# Editing a minibinder against a plant glutathione S-transferase

The starting design was a 64-residue minibinder that laid its long first helix across a glutathione S-transferase from a flowering plant. All structures and binding effects described here came from computation, not from experiment.

Target sequence: MNPIHKKVPVLIHNGKLICESLIALQYINEVWHDKSPLLPSDPYKRAQARFWADLVDQKVHTLGRKTWAAKGEELEAAKKEFIEALKVLEGELGDKPYFGGEEFGYVDVALIPFYSWFHAYETCGNFKIGAQCPKFVAWAKRCMQRESVSKSLADPEKVYDFVLILKKYCGVE

Starting binder: MTKKEYLLEKEKEDIVVSKLIVMLDEPLKGDEEEIENVMIELMKGGFPISFKDLIKERRKRLNQ

This is the structural model for those sequences.
């Protein structure tokens, strides 16, 4: 018998990294769900959580990137679409403190890392997110009150420094 | 892989790393032994991201 269990066929493409991260998140949730389950046990609510997390990766990430990677009319359209995507998320949040409801959940995990990037998005795109999406910013600040979140997220100033490097090598500077 | 492609990959990895660190710390309530056990199990599973880098990055952020 010749097991090749350490040779995982991994090709890093757009989307594959995100899919594998969601698989890792689901594995962690399954192993440790007794301590603080992030995905709901109800199958319908679980499908909804996965839908919203996928939407975050497909819209929030893509449009956020355009705020530093795009120029001119493409940049202005991306800023408008980014705000619209956040407003859709504000609608799903509703009156809940978290996307998980009363408890911090899977969608909150998928979304909160982008808050560290807001400084870079606003600075590069020359716009203000909080004025247009106050409910989203209030949600993000609630998440940041959790030690697990505030200690785990990237420093916004270091993110902005990294974005400047990205712009240089992507030919946007 | 070009420098541009490498940096774009690192942009994606920052987001993924942040999700994973929050995901580990929330349910485990800072239980460092269990968090490290989960990270070791993820490395054994052969995920495409070096989970050694995940462990190093988590420790760096905790010491900020």
């Amino acid at each position: 018998m010749n097991p090749i269990h350490k040779k995982v066929p991994v090709l890093i493409h757009n989307g594959k990294l995100i899919c594998e991260s969601l698989i890792a998140l689901q594995y962690i949730n399954e192993v440790w769900h007794d301590k603080s389950p992030l995905l709901p046990s109800d199958p319908y609510k679980r499908a909804q959580a996965r839908f919203w997390a996928d939407l975050v990766d497909q819209k929030v990430h893509t449009l956020g990137r355009k705020t530093w990677a795009a120029k001119g009319e493409e940049l202005e359209a991306a800023k408008k679409e980014f705000i619209e995507a956040l407003k859709v998320l504000e609608g799903e949040l509703g009156d809940k403190p978290y996307f998980g409801g009363e408890e911090f959940g899977y969608v909150d995990v998928a979304l909160i890392p982008f808050y560290s990037w807001f400084h870079a998005y606003e600075t590069c795109g020359n716009f203000k997110i909080g004025a247009q999406c106050p409910k989203f910013v209030a949600w993000a600040k609630r998440c940041m009150q959790r030690e697990s979140v505030s200690k785990s997220l990237a420093d916004p100033e270091k993110v902005y420094d990294f974005v400047l490097i990205l712009k240089k090598y992507c030919g946007v500077e | 892989m070009t420098k541009k492609e490498y940096l774009l990959e690192k942009e994606k990895e920052d987001i993924v790393v942040s999700k994973l660190i929050v995901m580990l710390d929330e349910p485990l309530k800072g239980d460092e032994e269990e968090i490290e056990n989960v990270m070791i199990e993820l490395m054994k599973g052969g995920f495409p991201i070096s989970f050694k880098d995940l462990i190093k990055e988590r420790r760096k952020r905790l010491n900020q």

Along that helix, binder L7 and L8 met the target's C-terminal region, I15 sat against target P113, F114 and W117, and E11, K19 and E26 formed salt bridges. The binder's second helix and a short strand covered target W32, while its third helix reached target K151 through A154.

## M23A

Binder M23, on the first helix, lay among target L25, I28, N29, L38 and V109. With alanine there, the design came out ahead in the prediction, and the edit was kept. A23 only grazed the hydrophobic members of that group, so added contact did not explain the gain. Perhaps the flexible methionine had fitted awkwardly.

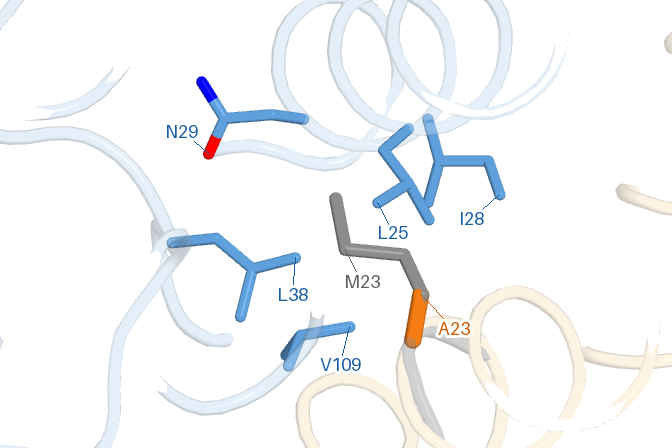
M23A near target L25, I28, N29, L38 and V109, with the old side chain gray, the new one orange and target residues blue. In every panel, a dashed line is a polar contact in that particular model; the description keeps to bonds found in a majority of the models.

## E11N and I21V

Binder E11 hydrogen-bonded to target H61, formed a salt bridge with R65 and touched W117 and L166, while binder I21 rested on target S152. Changing both gave a design expected to be a far weaker binder, and it was dropped. It could not be placed reliably on the target. Asparagine is shorter than glutamate and uncharged, so a lost salt bridge is plausible, though the two edits were not separated.

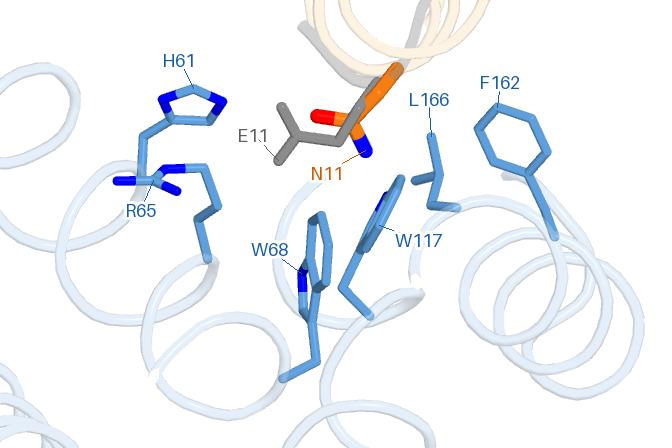
E11N with target H61, R65, W117 and L166.

## I49F

Binder I49 sat in a loop without any lasting contact with the target. Phenylalanine left the prediction about level and was not kept. The ring reached target A24, and binder K19 gained a hydrogen bond to target S21, while binder R61 lost touch with target A154. These small changes may have offset one another.

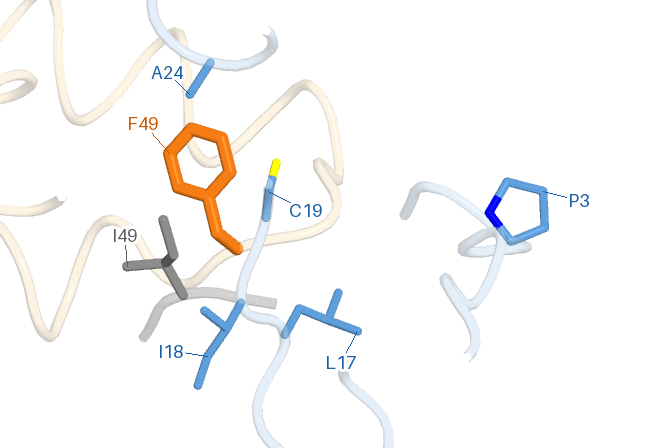
I49F with target P3, L17, I18, C19 and A24.

## E9Q

In the best design so far, binder E9 hydrogen-bonded to target N14. Its neutral counterpart, glutamine, made little difference to predicted binding, so E9 stayed. Q9 had no consistent partner, suggesting that neither the charge nor the hydrogen bond mattered much.

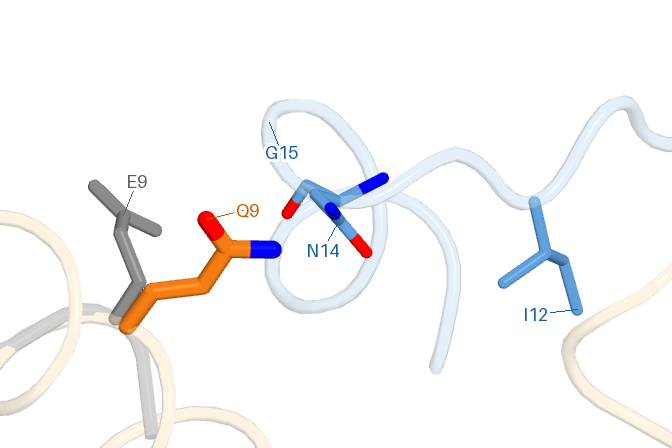
E9Q beside target I12, N14 and G15.

## K19E and F47Y

Binder K19 ran past target L25 and A110 and formed a salt bridge with D57. Binder F47, in a loop, touched target I23 and A24. The design with both edits fell far behind in the prediction and was set aside, with no trustworthy binding arrangement to inspect. Putting a negative charge near target D57 is the likelier cause, although the added tyrosine hydroxyl may have contributed.

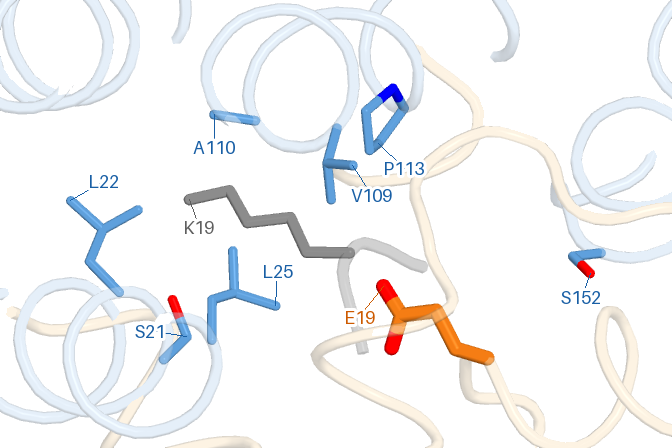
K19E, laid onto the earlier design's pose, with target S21, L25, V109 and A110.

## E11F

This edit put an aromatic ring in place of the binder glutamate that paired with target H61 and R65. The result was expected to be a much weaker binder and was discarded. Its position on the target was uncertain, but a single edit pinned the loss on position 11. Phenylalanine can supply neither the hydrogen bond nor the salt bridge, which probably accounts for it.

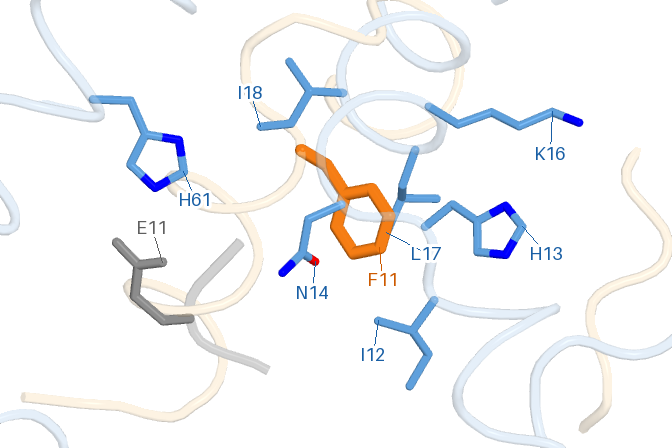
E11F, laid onto the earlier design's pose, with target I12, N14, L17 and H61.

## E34F

Binder E34, on the second helix, leaned against target W32 and hydrogen-bonded to it. The phenylalanine design came out behind in the prediction, so glutamate remained. F34 touched target W32 and K35 without the hydrogen bond, and some first-helix contacts rearranged. An acidic group may suit this spot, beside a tryptophan NH and a lysine, better than a nonpolar ring.

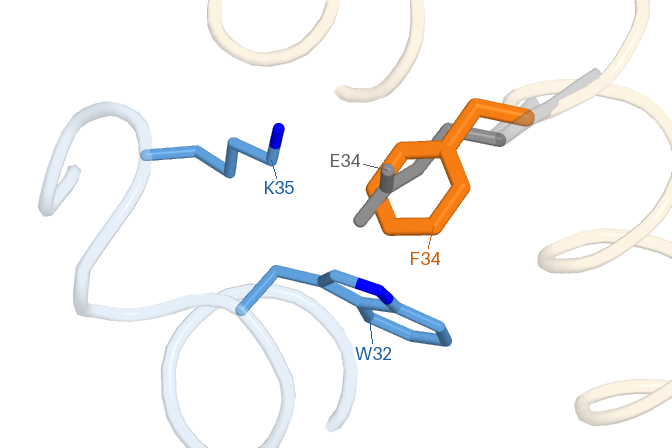
E34F beside target W32 and K35.

## G30A and M43S

Neither binder G30, at the end of the first helix, nor M43, in a loop, had a stable target contact. Together the edits came out ahead in the prediction, and both joined M23A in the best design so far.

A30 touched target W32, while S43 stayed out of contact. The binder also shifted: its I15 reached target I18 and its K19 hydrogen-bonded to target S21, while its K12 left target N14 and H61. Alanine favors helices more than glycine does and could have steadied this turn, but the gain belongs to the pair.

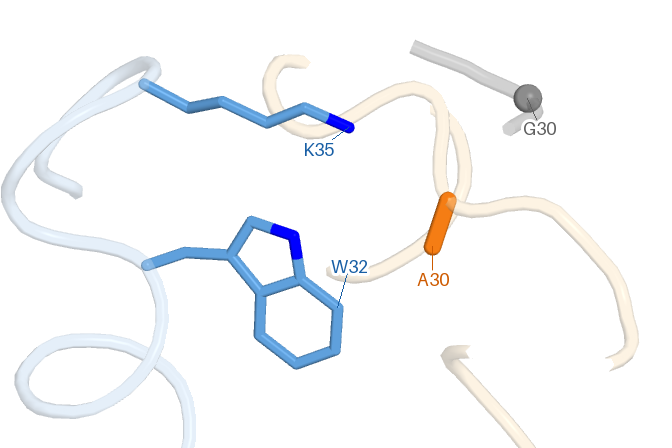
G30A near target W32 and K35, with the old binder laid onto the new pose.

## A23L

Binder A23 now touched target V109. A leucine here was expected to bind about equally well, and alanine was retained. L23 contacted target L25, I28 and L38, while neighboring binder L24 lost target I28. The site apparently had room for a larger residue, so methionine's earlier disadvantage may have involved shape or flexibility more than size.

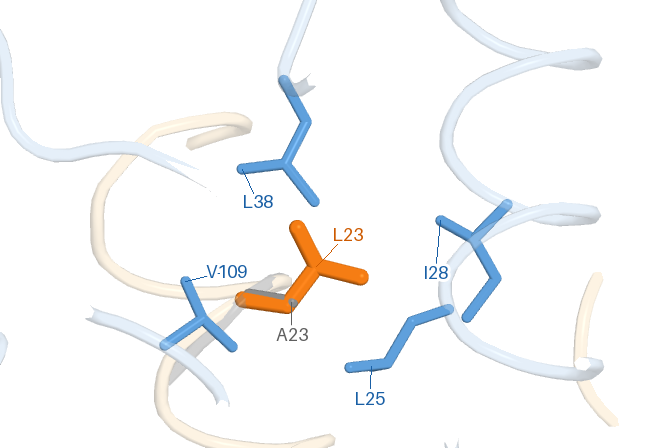
A23L among target L25, I28, L38 and V109.

## I15L

Binder I15 lay against target I18, H61 and F114. Exchanging it for its isomer leucine produced a near tie in the prediction, and the edit was not carried forward. L15 touched target H61, P113, F114 and W117. This ring-rich patch seemed to accept either hydrophobic shape.

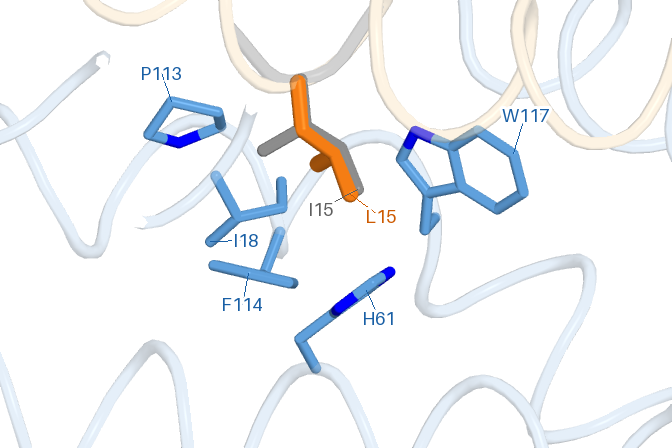
I15L with target I18, H61, P113, F114 and W117.

## L20F and V38A

Binder L20 only brushed target A24, L25 and I28, whereas binder V38, on the strand, sat against target I28 and W32. Enlarging the first and shrinking the second put the design far behind in the prediction, and neither edit was kept. No dependable placement emerged. The ring might have crowded the target helix, or alanine might have removed useful packing, and this design could not distinguish the two.

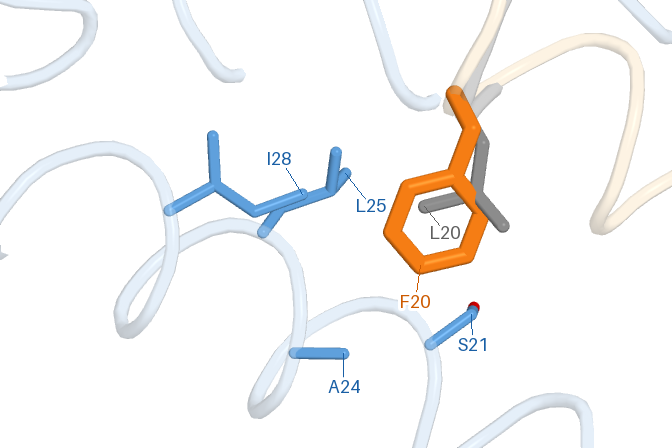
L20F near target S21, A24, L25 and I28.

## E11W

Binder E11 still held its polar links to target H61 and R65, alongside W117 and L166. With tryptophan in its place, the design was expected to be a far weaker binder and was rejected.

W11 touched all of those residues and target F162 too, but the hydrogen bond and salt bridge were gone, and binder D14 lost contact with target W117. As with phenylalanine, aromatic bulk apparently could not replace glutamate's polar interactions.

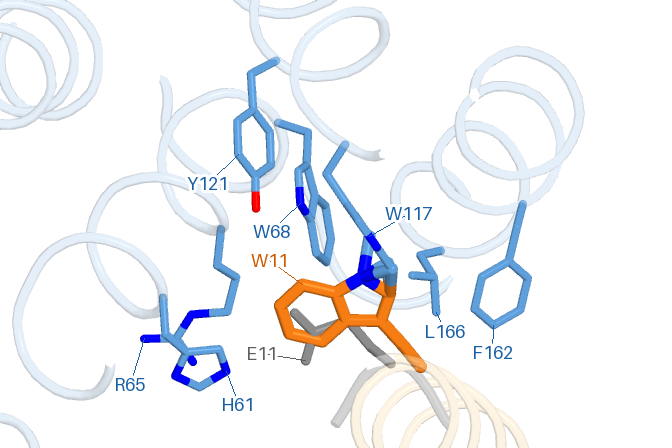
W11 from the E11W edit, with target H61, R65, W117, F162 and L166.

## M39E

Binder M39, on the strand, had no regular partner on the target. Glutamate moved the design ahead in the prediction, making it the best design so far.

E39 formed a backbone-to-backbone hydrogen bond with target I12, itself in a strand. The binder shifted, bringing its L7 and L8 onto target L166 and drawing its I15 and V16 away from target I18. Because the new bond used main-chain atoms, glutamate probably helped indirectly, perhaps by favoring an arrangement in which the strands could pair.

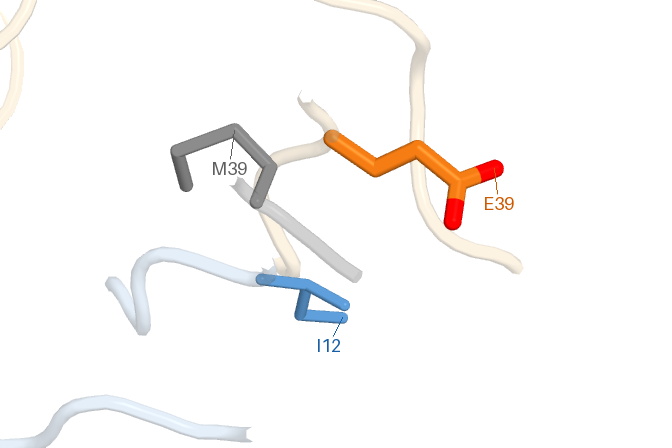
M39E beside target I12.

## K19R

Binder K19 hydrogen-bonded to target S21, touched L25 and A110, and paired with D57. Arginine left predicted binding essentially unchanged, so lysine stayed. R19 preserved those interactions, adding contact with target V109 and a hydrogen bond to the A110 backbone, while binder I15 lost target W117. A long, positively charged side chain seemed to be what counted.

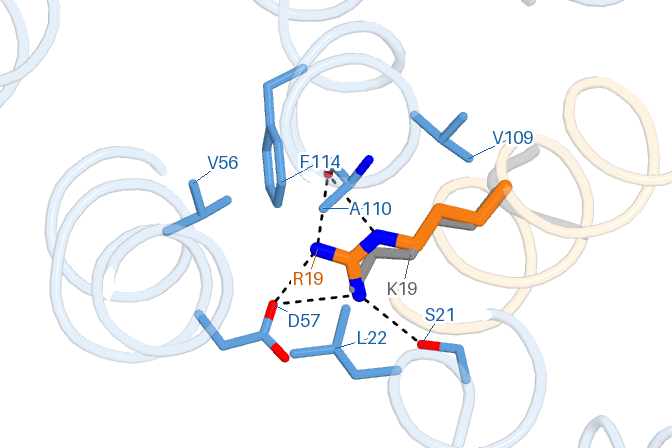
K19R with target S21, D57, V109 and A110.

## D31N

Binder D31, in the loop after the first helix, hydrogen-bonded to target W32 and lay against both W32 and K35. The asparagine design finished about even in the prediction and was not adopted. N31 kept only the packing against W32. Elsewhere, binder Q64 gained a backbone hydrogen bond to target K158 and binder L8 lost target L166. The aspartate's polar contact appeared dispensable.

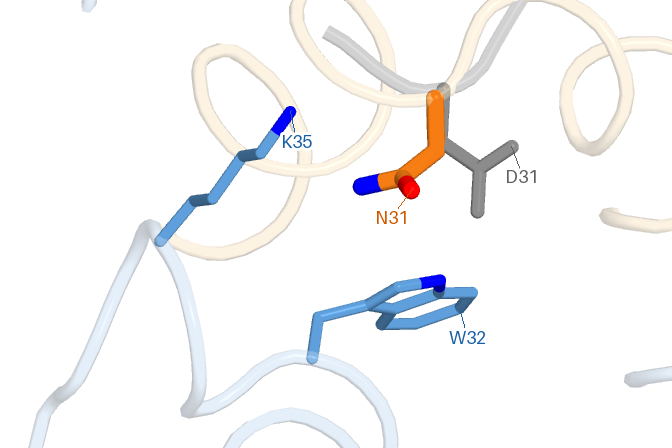
D31N beside target W32 and K35.

## I15F and R58K

Binder I15 rested on target P113, F114 and W117, and binder R58, on the third helix, hydrogen-bonded to the backbone of target S152. The double edit was expected to give a stronger binder, and both changes were carried forward.

F15 kept isoleucine's partners and added target H61, while K58 retained the bond to S152. Binder D25 and I55 also reached target K151, and binder L62 moved from target A154 to F162. Either fuller packing at position 15 or a resettled third helix could have helped.

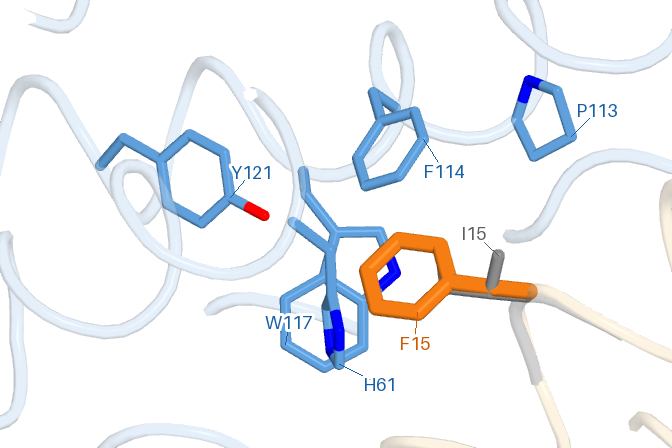
I15F among target H61, P113, F114, W117 and Y121.

## F15I

Binder F15, touching target H61, P113, F114 and W117, was returned to isoleucine with K58 left in place. The prediction hardly moved, and the best design so far kept F15. I15 lacked the contact with target H61, and binder V38 lost target W32. Since removing the ring cost so little, R58K probably supplied much of the previous gain, though its unchanged hydrogen bond does not explain why.

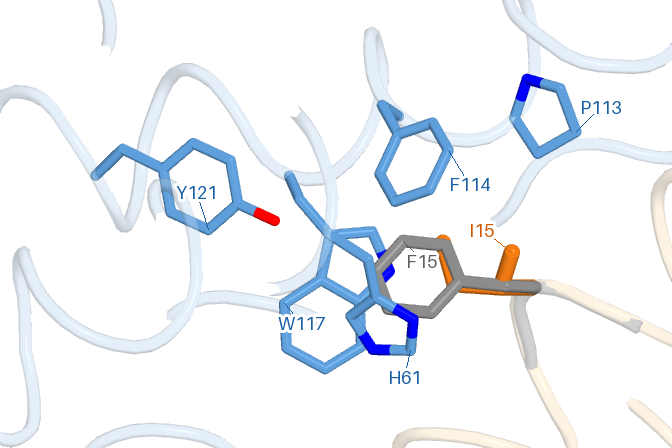
F15I among target H61, P113, F114, W117 and Y121.

## The resulting design

The best design overall carried I15F, M23A, G30A, M39E, M43S and R58K. It was expected to be a far stronger binder than the starting design, and its interface was modelled with confidence.

Final binder: MTKKEYLLEKEKEDFVVSKLIVALDEPLKADEEEIENVEIELSKGGFPISFKDLIKEKRKRLNQ

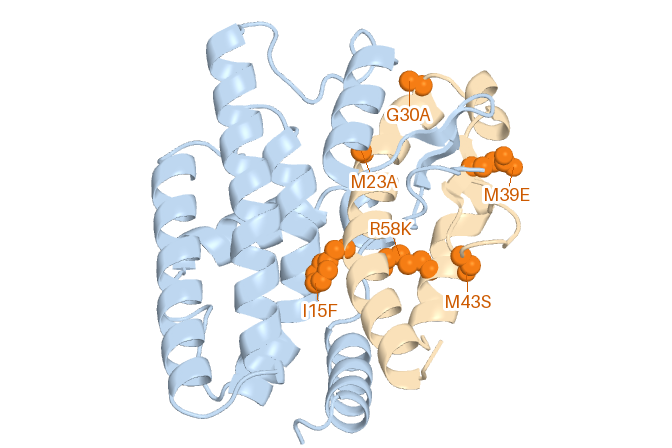
The whole final complex, with the target pale blue, the binder pale orange and side chains that differ from the start shown as orange spheres.

## What this target wants from a binder

The predictions favored a long helix with charged anchors on either side of a hydrophobic center. The clearest preference was for glutamate at binder position 11, hydrogen-bonded to target H61, although its salt bridge with R65 was absent from the final complex. Position 19 accepted lysine or arginine opposite target D57. Between them, position 15 took isoleucine, leucine or phenylalanine against target P113, F114 and W117. Farther along, alanine did better than methionine at position 23, and leucine later matched alanine.

Beyond that helix, the favored designs surrounded target W32 with residues including binder E34 and V38. In the final complex, the backbones of binder E39 and E41 paired with target I12 and V10, and binder K58 met the backbone of target S152. Binder A30 and M43S were favored as a pair.

The predictions argued against aromatic replacements for the glutamates at binder positions 11 and 34, even where the ring touched more of the target. They also strongly disfavored E11N with I21V, K19E with F47Y, and L20F with V38A, though the share of each edit within those pairs remained unresolved.